The target is YedF, a sulfurtransferase-like selenium metabolism protein from bacteria. Its sequence is: MTLLDLSDLRASLEEKDSATMEVDVRGLNCPLPVIKTKNALDALQDGELTVIIERRDGCENVMRFAAGRGCESRVEERDGLFHVTIRKEQPPREDEHAASPAPAPDAVAASAFGRAAAERVPAATPTTPASTAQKGPVIILITSTRLGSGSDELGTVLMKAFLNTLGEAESRPAQILFLNEGVGLTTEGSEVLDTLCQLERSGVGICSCGTCLDYYHLKDKLRVGVVTNMYDTVNTLLAAANVIKI

The site lies in the C-terminal part of this chain, where exposed strand backbone and small hydrophobic side chains are flanked by helices and loops bearing charged residues. The binder is a nanobody, which starts as: QVQLVESGGGSVQAGGSLRLSCAASGNISDGIIIGWFRQAPGKEREGVAALQVGYDRPYYADSVKGRFTVSLDNAKNTVYLQMNSLKPEDTALYYCAAKDIGFYYAVFQAEGYGYWGQGTQVTVSA

Predicted starting complex, target first:
């Protein structure tokens, strides 16, 4: 049974000029569709944003971004194009920082980044309360084989302890991104390979920068995870709900 | 934009071998991950083997490591799954799947794959 005629009851309601925005990302390569969607959604106080996309991967990326923001989305395919509608229903709370106080010691960058991640989702109450997580993806960014600066010896011990403890935590990041010297942790000789493999088995994405692997002559020595590039790395970081750099 | 067609399924007795093929049409560029998944009756779909195009590092589930080999023939745009020493518990519908380098999840997390074949049945008799 279809209820397509429910529009008769709604058709008598005058269309209100609530904020309805449209963004056309046809012809744009990743990550531009997600970036433009983010900018438009941030500019929208409440209402609906429709994104016009020609590629299915772009459509899925935009929907994943919307879900990470806690926004409801739906897709319609028309004339070979995807029309993703994202609803921002409640006024944003400018001070919502419970999910976003990033532990970034760089005050300026962390403050600006945390504020961008803190633009909170008006649809915080999920439609399916039991199993649906409200938090968006958490990304851990690792740029060195050592945790922190100071003693190299201590930093090495702390990084191993961090990753081992992360494997025991009740919460898991969506991905761990390894850049620069950090790719030494995912390659042959690393003391944390078993831990990273266990994290990968549990559903954590393990991603190593391909340019960085090439620079350090480690391309053929990757032992866990997949290779990524800077384009996808930037897109992942920009779509994250929270980025934890260590 | 990628279409995947599996072939090579069939019935075999335990201890036998089969080779599955996944022919890809469309552009397969470096960085794309091609994975094999399987789903047995009454069970959830699980990852079996995968490789990332352009990188010489295959991935295997623990249950098939040492028995299955995944490979790519670039000239034919075809990914193969060589299955040796088959067991009755390998009986399943086998799917080839592809994902672009975008938002990475774990290699065997099916939600990360945007392109799927129709599946080919593998049946292993005791």
């Amino acid at each position: 049974m279809t209820l397509l005629d429910l529009s008769d009851l709604r058709a008598s309601l005058e269309e209100k000029d609530s904020a309805t925005m449209e963004v056309d990302v046809r012809g744009l390569n990743c990550p531009l569709p997600v970036i433009k969607t983010k900018n438009a959604l941030d500019a929208l106080q409440d209402g609906e944003l429709t994104v016009i996309i020609e590629r299915r991967d772009g459509c899925e990326n935009v929907m994943r971004f919307a879900a990470g923001r806690g926004c409801e989305s739906r897709v319609e395919e028309r004339d070979g194009l995807f029309h993703v509608t994202i609803r921002k229903e409640q006024p944003p709370r400018e001070d919502e920082h419970a999910a976003s106080p990033a532990p970034a010691p760089d005050a300026v960058a962390a403050s600006a980044f945390g504020r961008a991640a803190a633009e909170r989702v008006p649809a915080a109450t999920p439609t399916t309360p039991a199993s649906t997580a409200q938090k968006g993806p958490v990304i851990i960014l690792i740029t060195s084989t050592r945790l922190g600066s100071g003693s190299d010896e201590l930093g090495t011990v702390l990084m191993k302890a961090f990753l081992n403890t992360l494997g025991e935590a009740e919460s898991r990041p969506a991905q761990i991104l390894f850049l620069n010297e950090g790719v030494g942790l995912t390659t042959e000789g690393s003391e944390v390979l078993d831990t990273l493999c266990q994290l990968e088995r549990s559903g954590v994405g393990i991603c190593s920068c391909g340019t960085c692997l090439d620079y350090y002559h480690l391309k053929d020595k990757l032992r866990v995870g997949v290779v990524t590039n800077m384009y996808d790395t930037v897109n992942t970081l920009l779509a994250a709900a929270n980025v934890i750099k260590i | 934009q990628v279409q995947l067609v599996e072939s090579g399924g069939g019935s075999v007795q335990a201890g036998g071998s089969l080779r599955l093929s996944c022919a890809a049409s469309g552009n397969i560029s470096d960085g794309i991950i091609i994975g094999w998944f399987r789903q047995a009756p009454g069970k959830e779909r699980e990852g079996v083997a995968a490789l990332q195009v352009g990188y010489d590092r295959p991935y295997y589930a623990d249950s098939v490591k040492g028995r299955f080999t995944v490979s790519l023939d670039n000239a034919k745009n075809t990914v193969y799954l060589q299955m040796n020493s088959l067991k009755p518990e390998d009986t399943a519908l086998y799917y080839c799947a592809a994902k672009d380098i975008g938002f990475y999840y774990a290699v065997f997390q099916a939600e990360g794959y945007g392109y799927w074949g129709q599946g080919t049945q593998v049946t292993v008799s005791a």

Residues are numbered sequentially along each chain, not by an antibody scheme. All structures and effects here come from a structural model, so they are plausible predictions that no experiment has checked.

Initially, the binder's CDR2 residues Q52, R57 and Y59 hydrogen-bond to the backbone between target L222 and V227, while I33 in CDR1 rests on target V226. CDR3 reaches target G203, C207, V226, D232, T236 and A239, and framework D62 forms a salt bridge with target R201. Each design below alters the binder and is compared with the parent, the best design up to that point.

The first design makes Y59→Q in CDR2, which is predicted to be neutral. The tyrosine lies against target G225 and V226 and hydrogen-bonds to the G225 backbone, whereas glutamine only grazes them. The binder shifts and its I101 picks up target T228, which may offset the loss. The parent stays.

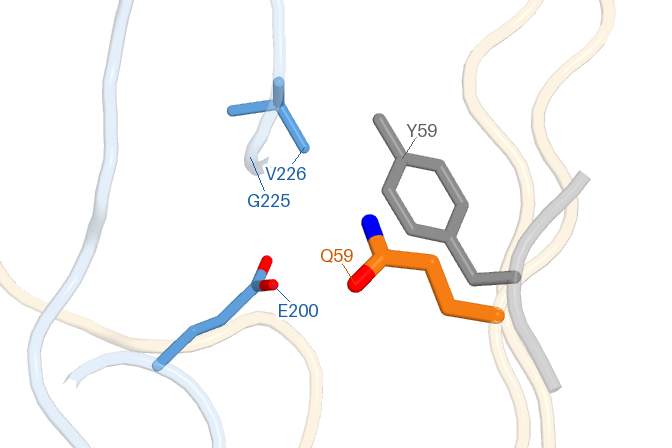
Y59→Q near target E200, G225 and V226, with the old side chain gray, the new one orange and target residues blue. Dashes in these pictures mark polar contacts in a single prediction; only those that persist from model to model count as bonds in the text.

Next, Y55→I in CDR2 is paired with Y105→G in CDR3, and the predicted effect is beneficial. Isoleucine keeps the contact with target V227 but gives up K219. Y105 only brushes target G205, while the glycine, in a different binding pose, makes a backbone-to-backbone hydrogen bond with target A174. Removing the ring may let the loop come closer, though neither substitution is tested alone. This design becomes the parent.

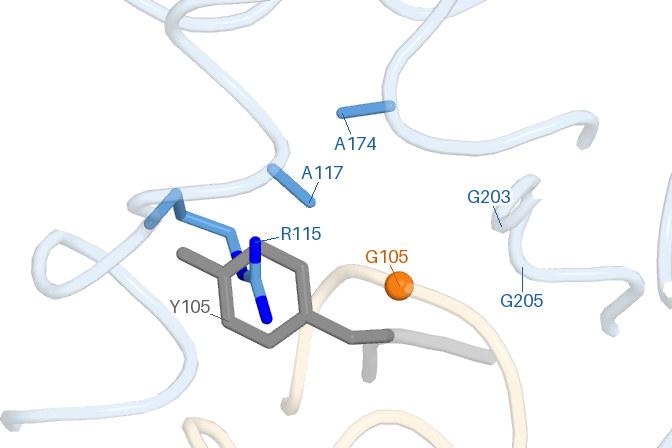
Y105→G near target A174, G203 and G205, with the old binder overlaid on the new pose.

F103→R, in CDR3, is predicted to be beneficial. Both side chains make only glancing contact with target Q175, and although the binder moves, the contacts do not explain the gain. The arginine is carried forward.

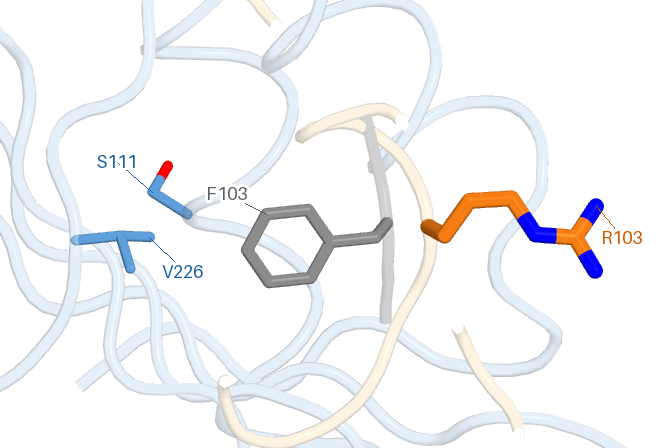
F103→R, shown with target S111 and V226.

One design combines I55→Y and Y59→A in CDR2 with A106→G and Q109→V in CDR3, and the model predicts a benefit. The restored tyrosine regains target K219, while A59 gives up the contacts with G225 and V226. G106 loses alanine's packing but keeps its backbone hydrogen bond to target G203, against which V109 now settles. As the pose adjusts, binder V107 meets target E200, binder D62 and F108 lean on R201, and binder Y104 leaves Q175. A closer fit around E200 to G203 may be responsible, but the credit cannot be divided. All four substitutions enter the parent.

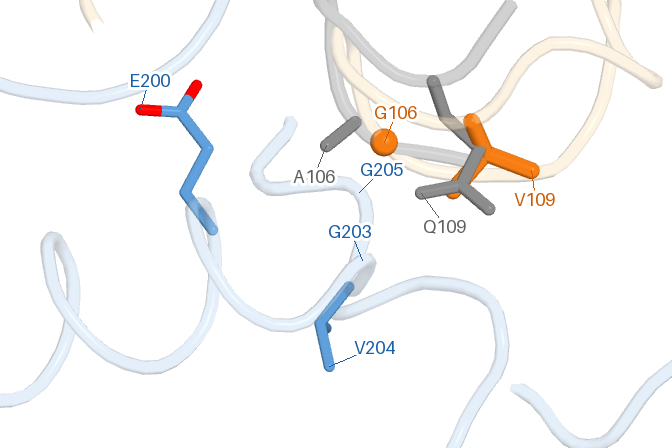
A106→G and Q109→V beside target E200, G203, V204 and G205.

R57→K, in CDR2, comes out neutral in the prediction. Arginine touches target L222 and R223 and hydrogen-bonds to the G225 backbone, while lysine keeps only R223. That bond seems dispensable, and the parent is unchanged.

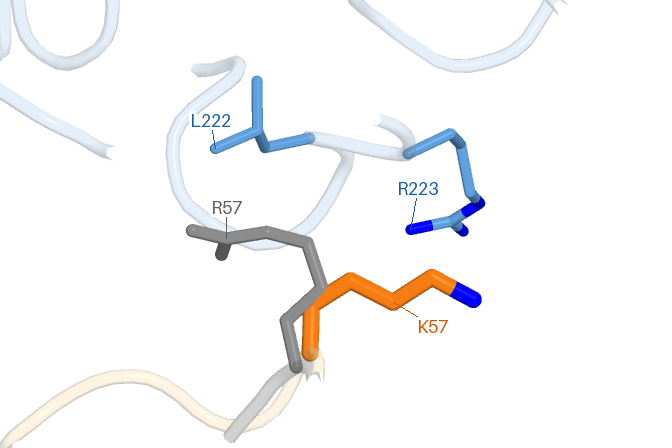
R57→K near target L222 and R223, with the old binder overlaid on the new pose.

G106→T, in CDR3, is predicted to be strongly deleterious. Threonine retains the backbone bond to target G203, packs against G203 and E200, and adds a hydrogen bond to the E200 backbone. However, the binder shifts, so that its V107 loses E200 and its V109 loses G203. Alanine fits here in earlier parents, but a branched side chain probably pushes its neighbors away, and contacts gained at one residue can cost more elsewhere. The glycine stays.

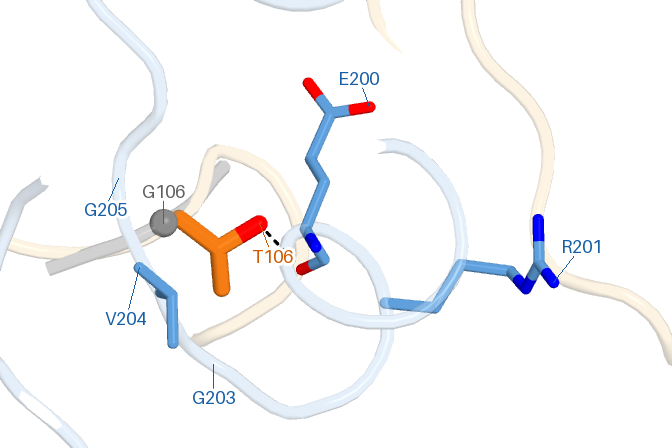
G106→T among target E200, R201, G203, V204 and G205.

For G102→K, G105→F, F108→E and V109→I together, all in CDR3, the prediction is strongly deleterious. In the parent, the two glycines lie close to the target surface, F108 rests on target R201 and V109 on G203. The model cannot place the variant with confidence, so there are no new contacts to read. Crowding at the glycine positions is one possible cause. The design is dropped.

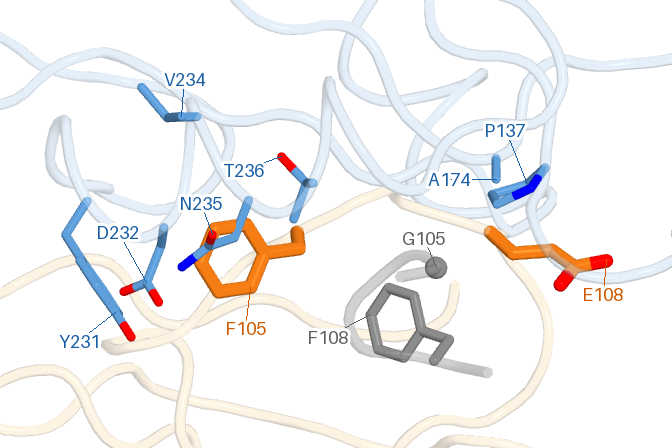
G105→F and F108→E overlaid on the parent's pose, with target residues including P137, A174, D232 and T236.

With Y55→M in CDR2, the predicted effect is neutral. Methionine keeps tyrosine's contacts with target K219 and V227 and adds L222. A flexible hydrophobic chain apparently serves as well as a ring here, and the parent keeps Y55.

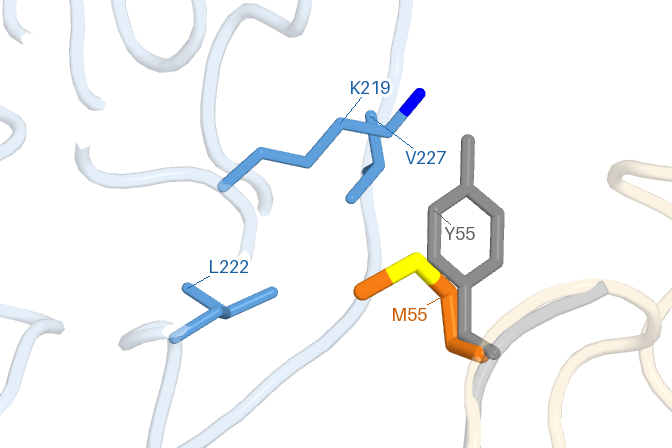
Y55→M beside target K219, L222 and V227, with the old binder overlaid on the new pose.

The CDR3 substitution I101→L is predicted to be neutral. Isoleucine spans target V226, V227, T228 and D232. Leucine holds only the last two, and binder Y55 slips off K219. The position seems to tolerate a reshaped aliphatic side chain, but I101 remains.

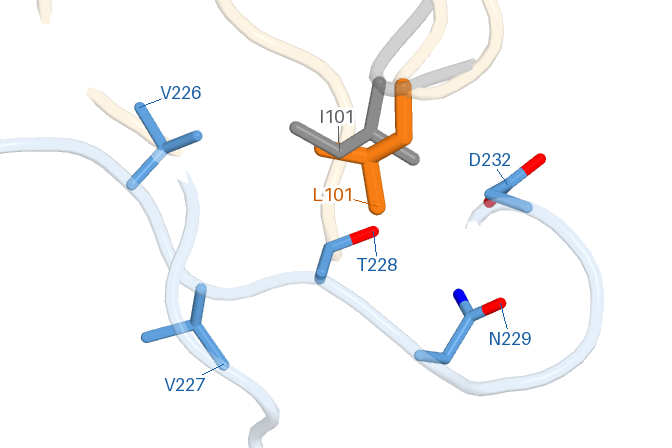
I101→L near target V226, V227, T228, N229 and D232.

Combining I33→V in CDR1 with I101→P, V107→I and F108→L in CDR3 gives a design predicted to be deleterious. Every altered contact loosens: V33 with target V226, P101 with V226, V227 and D232, and I107 with E200. Binder L108 and D62 no longer pack against R201. New contacts from binder G102 to target T236 and from Y104 to Q175 apparently fail to repay this widespread loss of packing. None of the substitutions is kept.

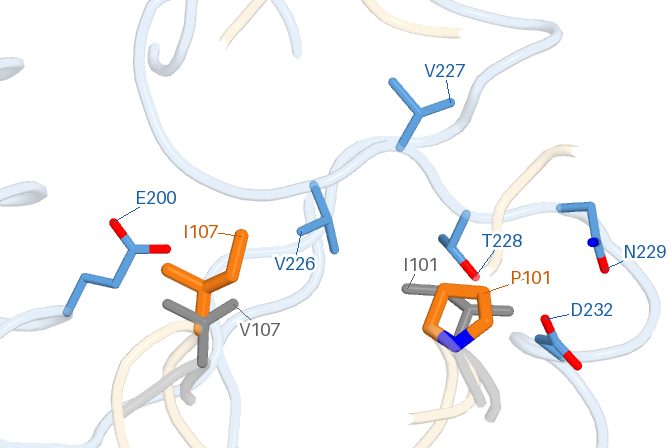
I101→P and V107→I with target E200, V226, V227, T228, N229 and D232.

G102→R, in CDR3, is deleterious according to the model. Glycine just skims target D232 and T236, whereas arginine forms a salt bridge with D232. The pose shifts, however, and binder I101 loses its own contact with D232. An exposed salt bridge often contributes little, and this one may not pay for the displacement. G102 is retained.

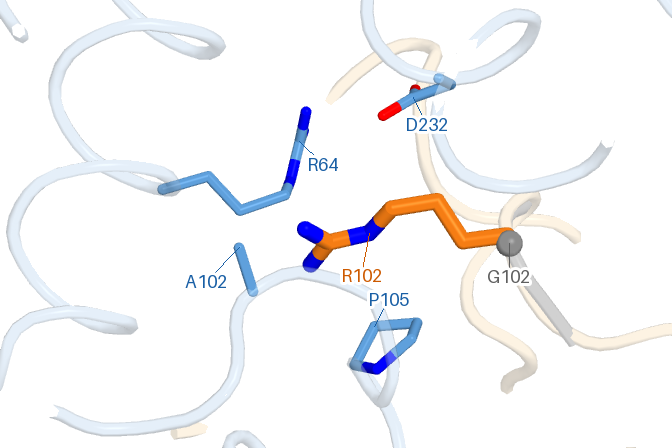
G102→R with target residues including D232, the old binder overlaid on the new pose.

The model predicts a neutral result for F108→H in CDR3. Phenylalanine rests on target R201, but histidine finds no lasting partner. Binder V107 also loses target E200, while Y104 gains Q175, perhaps in compensation. The parent stands.

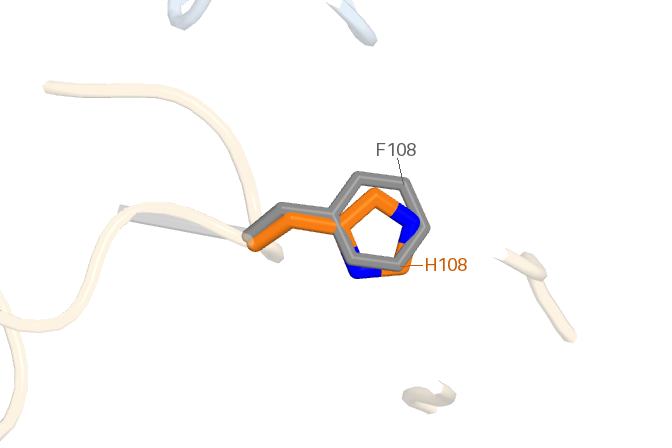
F108→H with the old binder overlaid on the new pose and no target residue near enough to draw.

Another design changes consecutive CDR3 residues with Y104→F, G105→Y, G106→A and V107→I, and is predicted to be strongly deleterious. F104 stays among target P137, I139, T236 and A239, but without the hydroxyl it loses the hydrogen bonds to the T236 and A240 backbone. Y105 reaches target C207 and V226, A106 no longer bonds to G203, and I107 still meets E200. Binder I101 and V109 lose T228 and G203, respectively. The loop gains other contacts, including backbone bonds to Q175, but the lost hydrogen bonds plausibly matter more. The design is set aside.

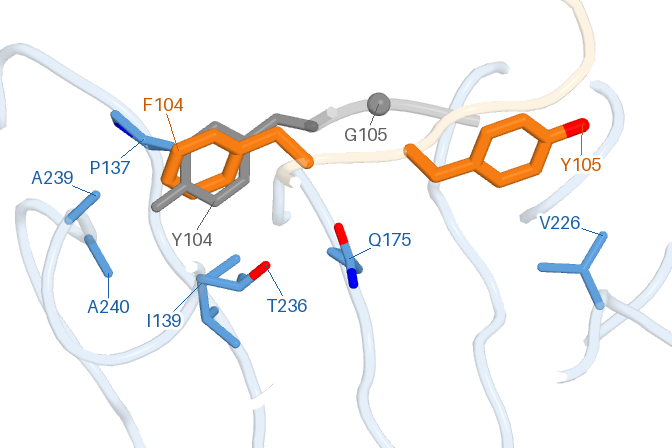
Y104→F and G105→Y with target P137, I139, Q175, V226, T236, A239 and A240.

A benefit is predicted for F108→Y in CDR3. Tyrosine keeps the contact with target R201 and extends to E200, and binder Y104 gains Q175. That last contact also appears with the neutral histidine, so the likelier explanation is a ring with a polar tip that spans both charged residues. This design becomes the parent.

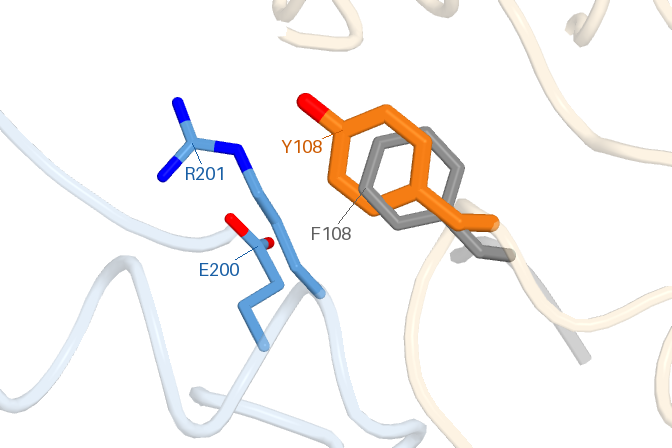
F108→Y beside target E200 and R201.

Y55→R with R57→M, both in CDR2, is predicted to be neutral. R55 keeps target V227 and adds L222, while M57 extends from L222 to R223 and V224. This edge again seems to accept varied long side chains, and the parent does not change.

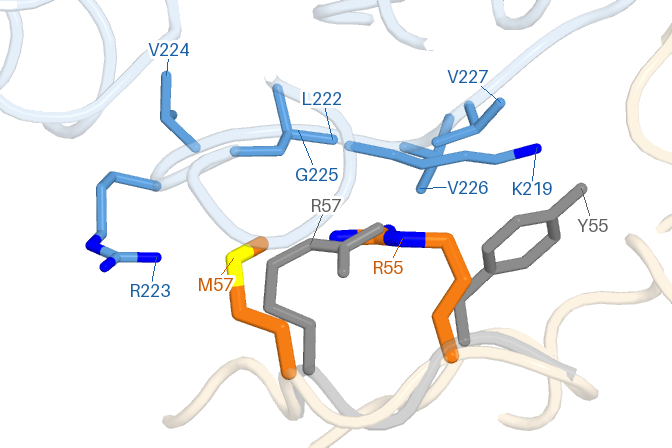
Y55→R and R57→M along target K219 and L222 to V227.

The CDR3 set I101→K, Y104→W, G105→L and G106→L is predicted to be strongly deleterious. In the parent, I101 covers target V226, T228 and D232, Y104 bonds to the T236 and A240 backbone, and the glycines bond to A174 and G203. No reliable placement emerges for the variant. A charge at a packing position and added bulk at the others could all contribute, and the design is discarded.

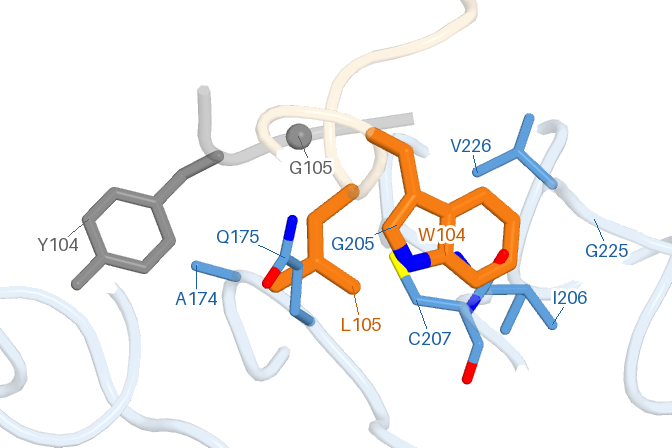
Y104→W and G105→L overlaid on the parent's pose, near target A174, Q175, G205, C207 and V226.

The best design overall carries Y59→A, F103→R, Y105→G, A106→G, F108→Y and Q109→V. It is predicted to be far better than the start, and its interface is modelled with confidence. Its sequence is: QVQLVESGGGSVQAGGSLRLSCAASGNISDGIIIGWFRQAPGKEREGVAALQVGYDRPAYADSVKGRFTVSLDNAKNTVYLQMNSLKPEDTALYYCAAKDIGRYGGVYVAEGYGYWGQGTQVTVSA

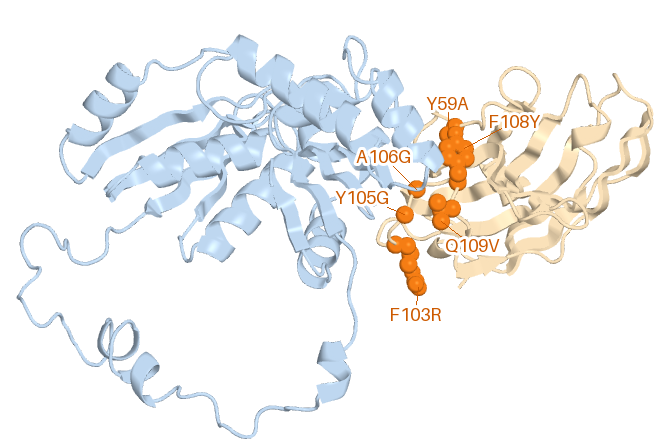
The final complex, with the target pale blue, the binder pale orange and side chains that differ from the start as orange spheres.

The predictions favor a binder whose CDR3 lies close against YedF. Glycines at binder positions 105 and 106 bond to the backbone of target A174 and G203. Binder Y104 sits against target P137 and I139 and bonds to the T236 and A240 backbone, although it is never substituted alone. Around target E200 to G203, the model favors tyrosine at binder position 108, with valines at 107 and 109 and framework D62 pairing with R201. Target V226 to T228 is covered by aliphatic side chains at binder positions 33 and 101 and by Q52, which bonds to the V227 backbone. Arginine is preferred to phenylalanine at 103 for unclear reasons, while 55, 57 and 59 are permissive. The predictions argue against thinning the aliphatic packing and against adding bulk at the CDR3 glycines, even when the larger side chain offers a new hydrogen bond or salt bridge.